# Shaping an antibody against an Rrf2 repressor

The target is a nitric oxide-sensitive transcriptional repressor of the Rrf2 family, from Pseudomonadota. The site spans helices and connecting loops in the latter half of its sequence, and the binder is an antibody Fv.

Target sequence: MQLTSYTDYSLRALLYIGKNPDRLVTVSEITDHYGVSRNHMVKVVHNLGAHGFIQTVRGKSGGMRLAKKPEEIMIADVVILTEPHMNIQECFSRDTNTCPLIDNCSLMGVLYKARRAFMQVLEEQSLADIL

Starting design: VH: EVQLVESGGGLVQPGGSLRLSCAASGFTSSIYVDHWVRQAPGKGLEWVAYIITYYRDISYADSVKGRFTISADTSKNTAYLQMNSLRAEDTAVYYCARTDLTDGGSIRTLEQRYFDYWGQGTLVTVSS VL: DIQMTQSPSSLSASVGDRVTITCRASQSIIFRLAWYQQKPGKAPKLLIYSYDTLQSGVPSRFSGSRSGTDFTLTISSLQPEDFATYYCQQGRPSSPTFGQGTKVEIK

In silico complex, binder last:
Amino acid sequence: MQLTSYTDYSLRALLYIGKNPDRLVTVSEITDHYGVSRNHMVKVVHNLGAHGFIQTVRGKSGGMRLAKKPEEIMIADVVILTEPHMNIQECFSRDTNTCPLIDNCSLMGVLYKARRAFMQVLEEQSLADIL
Amino acid sequence: EVQLVESGGGLVQPGGSLRLSCAASGFTSSIYVDHWVRQAPGKGLEWVAYIITYYRDISYADSVKGRFTISADTSKNTAYLQMNSLRAEDTAVYYCARTDLTDGGSIRTLEQRYFDYWGQGTLVTVSS
Amino acid sequence: DIQMTQSPSSLSASVGDRVTITCRASQSIIFRLAWYQQKPGKAPKLLIYSYDTLQSGVPSRFSGSRSGTDFTLTISSLQPEDFATYYCQQGRPSSPTFGQGTKVEIK
Repeated sequence: MQLTSYTDYSLRALLYIGKNPDRLVTVSEITDHYGVSRNHMVKVVHNLGAHGFIQTVRGKSGGMRLAKKPEEIMIADVVILTEPHMNIQECFSRDTNTCPLIDNCSLMGVLYKARRAFMQVLEEQSLADIL
Repeated sequence: EVQLVESGGGLVQPGGSLRLSCAASGFTSSIYVDHWVRQAPGKGLEWVAYIITYYRDISYADSVKGRFTISADTSKNTAYLQMNSLRAEDTAVYYCARTDLTDGGSIRTLEQRYFDYWGQGTLVTVSS
Repeated sequence: DIQMTQSPSSLSASVGDRVTITCRASQSIIFRLAWYQQKPGKAPKLLIYSYDTLQSGVPSRFSGSRSGTDFTLTISSLQPEDFATYYCQQGRPSSPTFGQGTKVEIK
């Protein structure tokens, strides 16, 4: 199981902005710091803004800041937003499932529980815990 | 039209047993969460148990662990609650509830429990 | 177990009033908050899940919000059919729990 680059970039953006609480942060700063695609980061910060994790300020002197306190930004809330599925195996998605084990409730149950355990760890952490 | 119908409630002495049934009809999803939720007379709501047969996931409230068993027969679209070693504090209206898991459920639907559809309840009275 | 503390335990209001009910979780539940309405002799009815998502068929005068572990149900303009008891419910899969309820009565 691997988190997407979208989730990775989202968490990195929040970390960078959270480490600079007293000023606005630009997309270019973040992309320069991490060495990552500007086009990808623009989409990331747009989504974070649309869902209330950051506030954007338009204009020449604009930028971004956190819209919530770091202790109110739970890592699980970000991951749920940025991972459209999180299927450990293709068998979790019934409509797109091509897994030959689709009717094997024992394996599906184990993999379901493994995903639940992964999320349980993340739901206990806030952005403040990793700043 | 979706419907949940509980049956099997009644009067029972302390230490006795009852089996509740929840017959479902009109649901189109083949994957769902079946719940039992109870309400003591004049009191608030208390979750009792759930089962997701598709994922083999079962959970119980601490107050009923070891005494109650939830199960389901998917061929009859029916959930059951076997209640053993009944106590006076188990007296309540017992509701069954169901949450459909469209496409096997999304991360948001599988990472929370809420009670979408409800039956009308069946009264269980535990008294000498 | 996660305790859900509802406030107030009861309130009196008139038709047309804005009503606010709050619910505090004893620890983080992230987005996992639902609101229910229950009338005497009836099963509860789901109003809101995921703290702010309106269930299908629920009037838009009902809304939910979240600030950390504090959750709010708002009825923007109370209607005659809204006099009922309201419950919040946290939805951790292992141990869902309810608040104690808030009775909304006619003033």

All structures and mutation effects here are computed, not measured. Numbering is sequential along each chain, and residues without a chain label are the target's. Each trial is compared with the reference, the best design so far.

## CDR-H3 and the light-chain loops

Heavy-chain I107 rests on I80, M86 and M119, while light-chain S94 makes no lasting contact. Which way does heavy-chain I107→L / light-chain S94→E move binding?

Upward, by prediction, and both mutations enter the reference. The leucine packs on I80, M86 and R115, with a backbone hydrogen bond to P84. The glutamate forms a salt bridge with R116 and a hydrogen bond with Q120. Either could explain the gain.

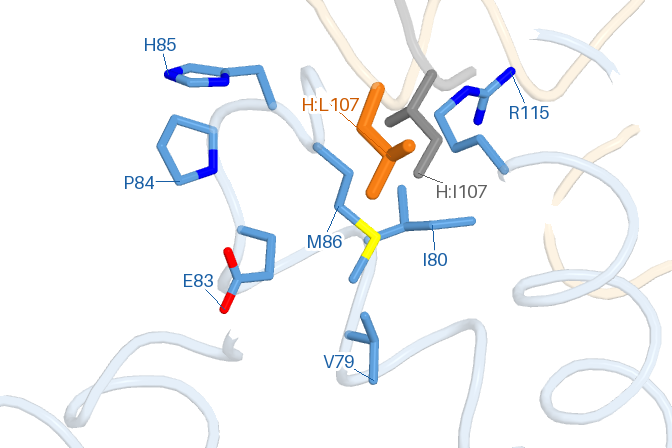
Heavy-chain I107→L near I80, P84, M86 and R115, with the old side chain gray, the new one orange and target residues blue. The close-ups each come from a single predicted structure, whose polar contacts are dashed; the text goes by what most predictions agree on, which may be fewer bonds.

Light-chain F31 lies on I80, its backbone bonded to D77; light-chain R32 pairs with E123 but sits near positive R116. Does light-chain F31→D/R32→L damage the interface?

Yes, predicted binding suffers badly, and no reliable pose emerges. Putting an acid near D77 while removing a salt bridge could be responsible.

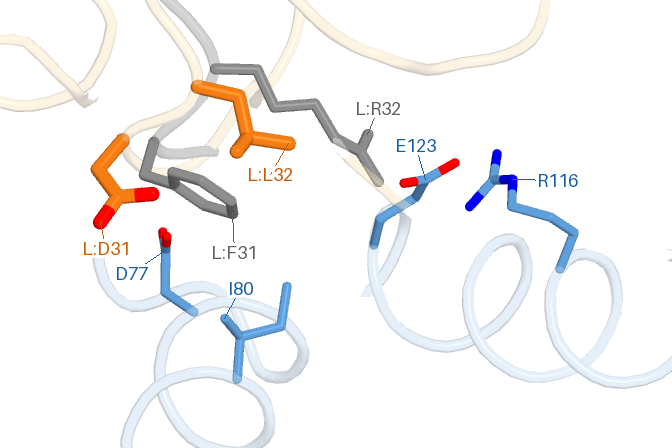
Light-chain F31→D/R32→L laid onto the earlier pose, beside D77, I80, R116 and E123.

Heavy-chain E111 bridges to R115 and R116, packs on I80 and M119, and lies near negative E123; light-chain E94 holds R116 and Q120. Is heavy-chain E111→L / light-chain E94→D stronger, weaker or unchanged?

Much weaker, in the model. The leucine keeps the packing without the salt bridges, and the shorter aspartate only grazes R116. These arginines probably need acids with enough reach.

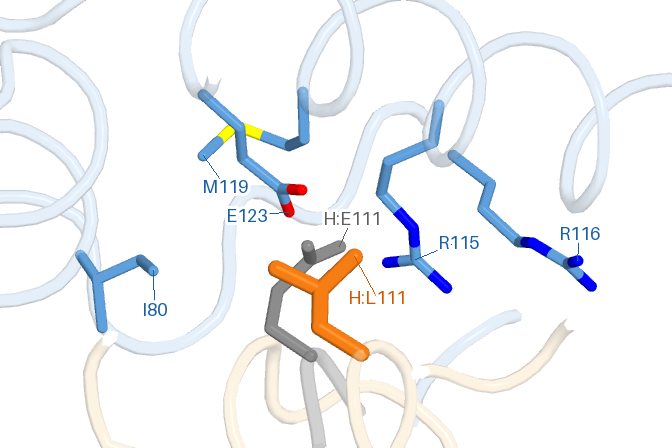
Heavy-chain E111→L among I80, R115, R116, M119 and E123.

## CDR-H2 and the surface around Y112

Heavy-chain I52 touches Y112, and heavy-chain Y55 packs on M108 and Y112 while hydrogen-bonding to the F92 backbone. If the reference acquires heavy-chain I52→L/Y55→F, where does binding go?

Up, the prediction says, and this becomes the reference. The leucine still meets Y112, while the phenylalanine gives up the hydrogen bond and adds packing on F92. A nonpolar ring may suit this greasy patch, though the leucine could contribute too.

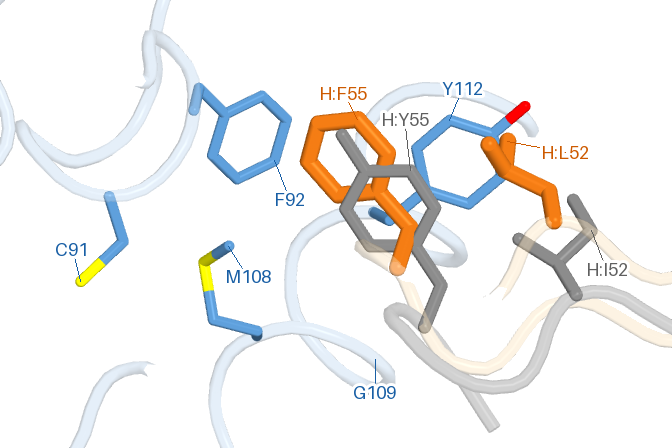
Heavy-chain I52→L/Y55→F beside F92, M108 and Y112.

Heavy-chain Y54 hydrogen-bonds to N97 and the C91 backbone and packs on R94, I102 and M108; heavy-chain G104 only brushes S93 and R94. What does heavy-chain Y54→I/G104→L do?

Predicted binding deteriorates. The isoleucine packs only on C105, while the leucine gains F92, T96 and a backbone bond to R115. Those gains apparently cannot replace the tyrosine's ring and hydroxyl.

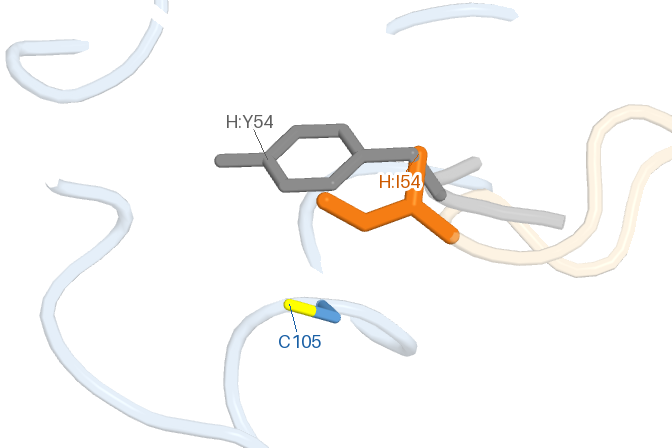
Heavy-chain Y54→I near C105, with the old binder laid onto the new pose.

Heavy-chain F55 covers F92, M108 and Y112, and light-chain R92 pairs with E123 close to R116. Does heavy-chain F55→Y / light-chain R92→S harm the interface?

Yes, binding is expected to suffer. The tyrosine loses the F92 packing without regaining its hydrogen bond, and the serine finds no steady partner. Either loss could matter.

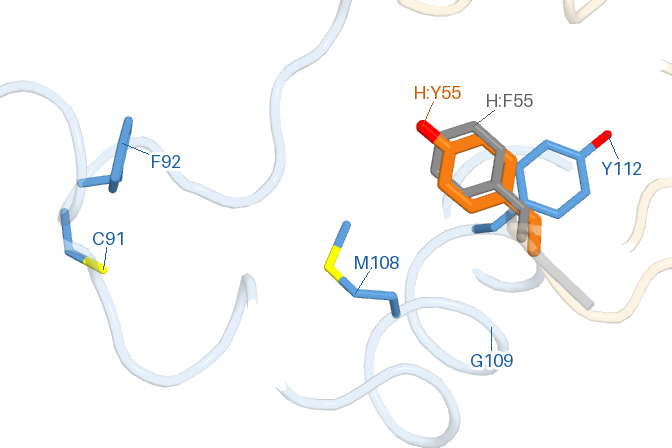
Heavy-chain F55→Y beside F92, M108 and Y112.

## Along I80 and Y112

Heavy-chain L107 now nestles against I80, H85, M86 and R115, its backbone bonded to P84, and light-chain R92 bridges to E123. Is heavy-chain L107→H / light-chain R92→H stronger, weaker or the same?

Weaker, as computed. The heavy-chain histidine hydrogen-bonds to the I80 and E83 backbones but loses R115 and P84; the light-chain one scarcely reaches E123. The new hydrogen bonds seem not to repay those losses.

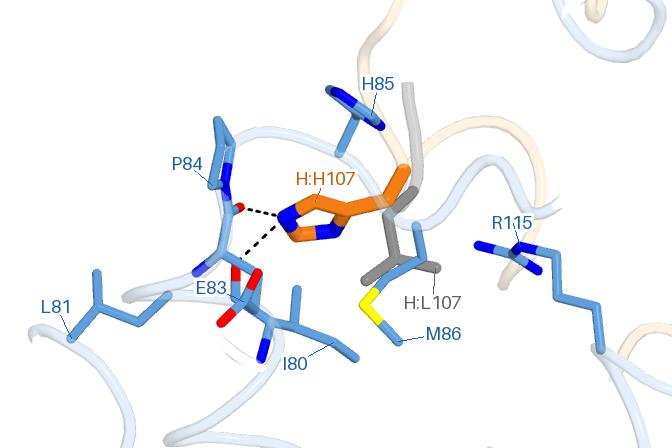
Heavy-chain L107→H among I80, E83, P84, H85, M86 and R115.

Heavy-chain S30 leans on R94, and heavy-chain L52 on Y112. Where would heavy-chain S30→G/L52→F take binding?

Downward, the model suggests. The phenylalanine still packs on Y112, but the glycine hardly touches R94, and heavy-chain Y54 loses that contact too. A looser hold on this loop may be the cost.

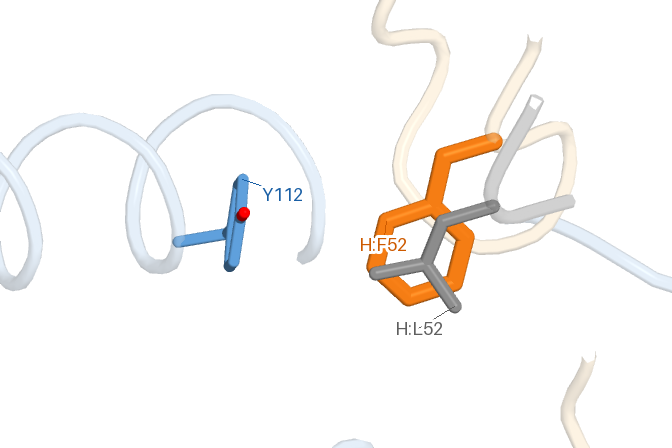
Heavy-chain L52→F against Y112.

Heavy-chain L52 meets Y112, while light-chain I30 spans M74, A76, D77 and E123. Which way does binding move with heavy-chain L52→Y / light-chain I30→L?

Predicted binding falls sharply. Both new residues keep the same partners, so their contacts do not explain it. Light-chain F31 does lose its backbone bond to D77, hinting at a shifted fit.

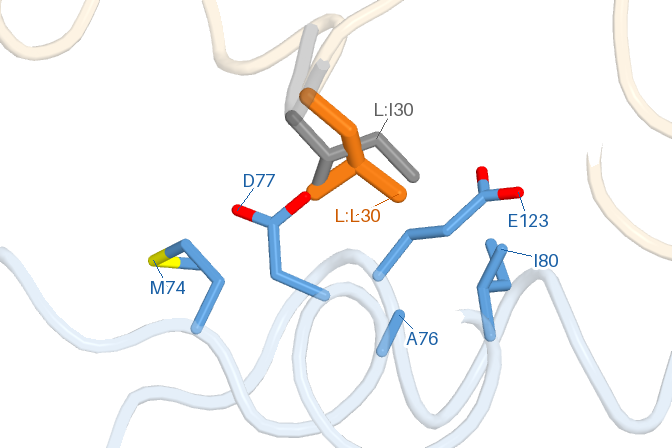
Light-chain I30→L near M74, A76, D77 and E123.

Heavy-chain F55 sits on F92, M108 and Y112, and heavy-chain L107 lies between I80, H85, M86 and R115. Does heavy-chain F55→I/L107→Q hurt the interface?

Yes, severely, by prediction. The isoleucine keeps the ring's partners and adds G109, but the glutamine loses I80, H85 and the P84 backbone bond. A polar amide may fit poorly there, though heavy-chain Y54 also lets go of C91 and R94.

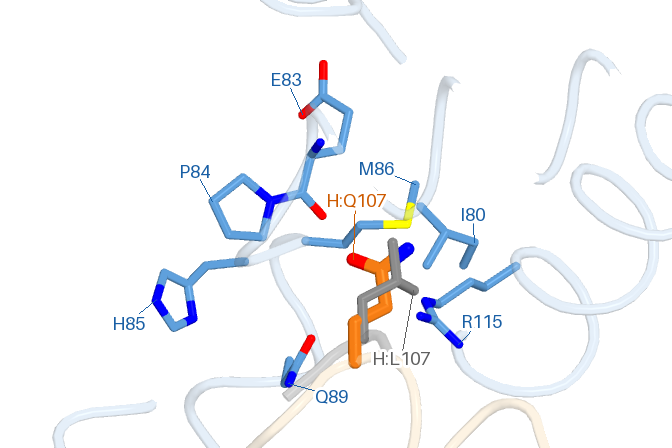
Heavy-chain L107→Q near I80, P84, H85, M86 and R115.

## The D103 loop and the R116 helix

Heavy-chain R56 hydrogen-bonds to the D103 backbone and packs on N104; light-chain F31 rests on I80 and bonds to D77. Is heavy-chain R56→K / light-chain F31→I stronger, weaker or unchanged?

Weaker, in the prediction. The isoleucine preserves both contacts, but the lysine merely skims C105, S106, G109 and K113. Positive charge alone seems insufficient to replace arginine's branched, hydrogen-bonding tip.

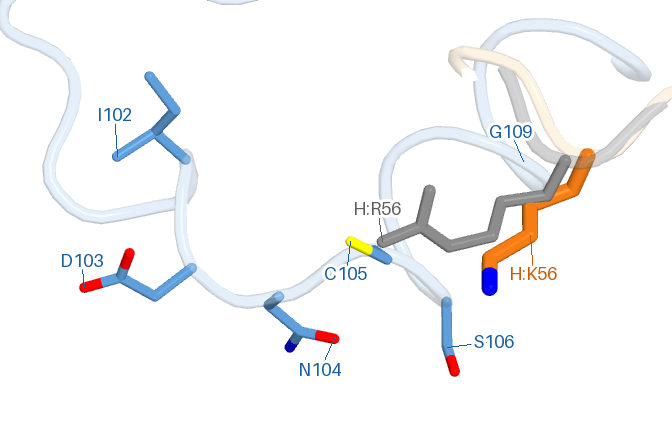
Heavy-chain R56→K beside D103, N104, C105, S106 and G109.

Light-chain P93 packs on R116, and light-chain E94 engages R116 and Q120. Where would light-chain P93→Y/E94→Q send binding?

Far downward, as modelled. The tyrosine still touches R116, but the glutamine makes no stable contact. Since it matches glutamate in length, charge probably matters here as well as reach, although losing proline may also reshape the loop.

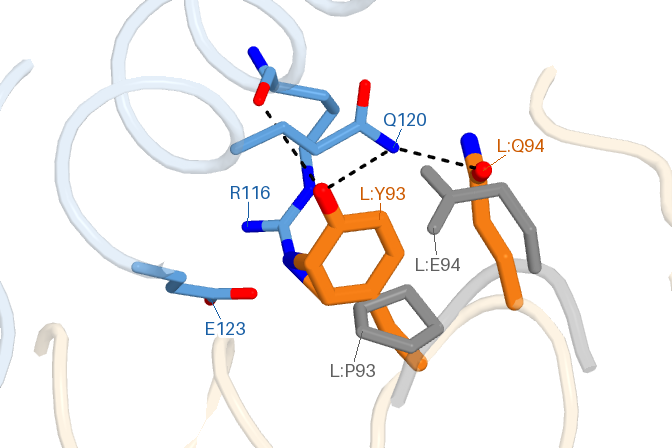
Light-chain P93→Y/E94→Q near R116, Q120 and E123.

Heavy-chain R56 holds D103 and N104, and light-chain R92 pairs with E123. What happens with heavy-chain R56→K / light-chain R92→Y?

Computed binding deteriorates greatly. The lysine hydrogen-bonds to S106 instead, and the tyrosine packs on E123 and hydrogen-bonds to it. A neutral contact may be a poor substitute for the salt bridge.

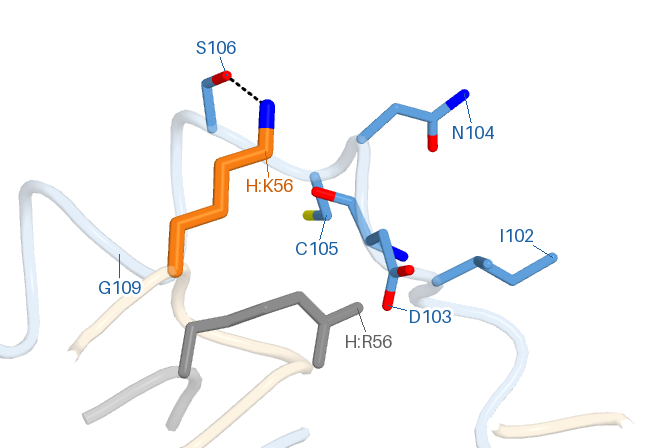
Heavy-chain R56→K alongside D103, N104 and S106.

Heavy-chain S106 just grazes P84, and light-chain P93 lies against R116. Does heavy-chain S106→T / light-chain P93→I damage the interface?

Yes, a large loss is predicted. The threonine brushes H85 and the isoleucine keeps R116, which explains little. However, heavy-chain L107 loses its backbone bond to P84, so altered loop shape is a plausible cause.

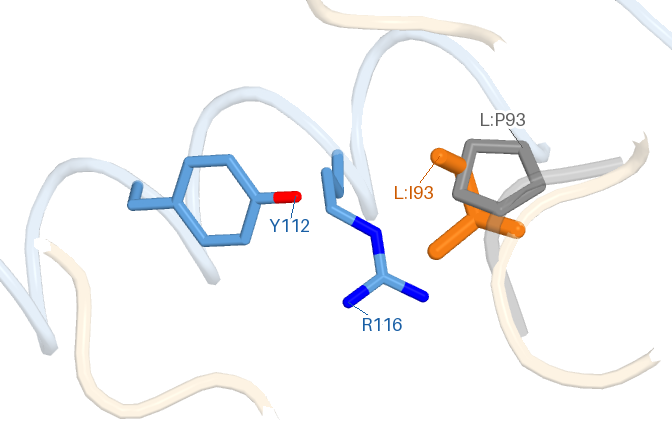
Light-chain P93→I near Y112 and R116.

Heavy-chain R56 bonds to the D103 backbone, and heavy-chain R113 to Y112. Is heavy-chain R56→F/R113→I stronger, weaker or unchanged?

Much weaker, according to the model. The phenylalanine packs on N104, C105 and S106, while the isoleucine has no lasting contact. Neither side chain can donate a hydrogen bond, which likely contributes.

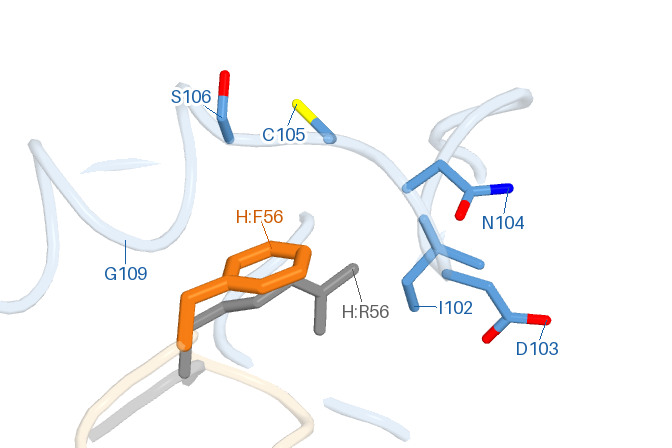
Heavy-chain R56→F beside D103, N104, C105 and S106.

## The whole interface

The best design carries heavy-chain I52→L/Y55→F/I107→L and light-chain S94→E. It is predicted to bind far better than the start, with moderate confidence in the modelled interface.

Final design: VH: EVQLVESGGGLVQPGGSLRLSCAASGFTSSIYVDHWVRQAPGKGLEWVAYILTYFRDISYADSVKGRFTISADTSKNTAYLQMNSLRAEDTAVYYCARTDLTDGGSLRTLEQRYFDYWGQGTLVTVSS VL: DIQMTQSPSSLSASVGDRVTITCRASQSIIFRLAWYQQKPGKAPKLLIYSYDTLQSGVPSRFSGSRSGTDFTLTISSLQPEDFATYYCQQGRPESPTFGQGTKVEIK

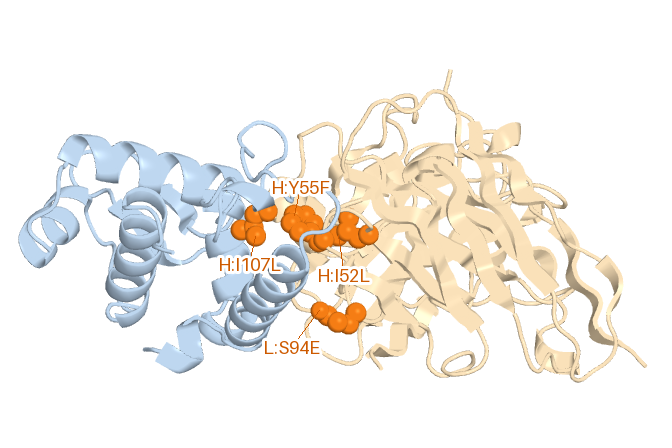
The final complex, with the target pale blue, the binder pale orange and side chains that differ from the start as orange spheres.

So what does this target want? Mutations always come in pairs here, so each preference is an inference. The predictions favor nonpolar packing in two places: heavy-chain L52 and F55 on the surface formed by F92, M108 and Y112, and heavy-chain L107 against I80 and M86. Light-chain I30 and F31 extend that cover from M74 to I80.

They also favor long, charged side chains: heavy-chain E111 and light-chain E94 for R116, and light-chain R32 and R92 for E123. Heavy-chain Y54, R56 and R113 supply hydrogen bonds to the C91–D103 stretch and Y112.

The predictions argue against shortening or neutralizing those glutamates, replacing those arginines or light-chain P93, and placing an aromatic at heavy-chain 52, a polar residue at heavy-chain 107 or an acid at light-chain 31.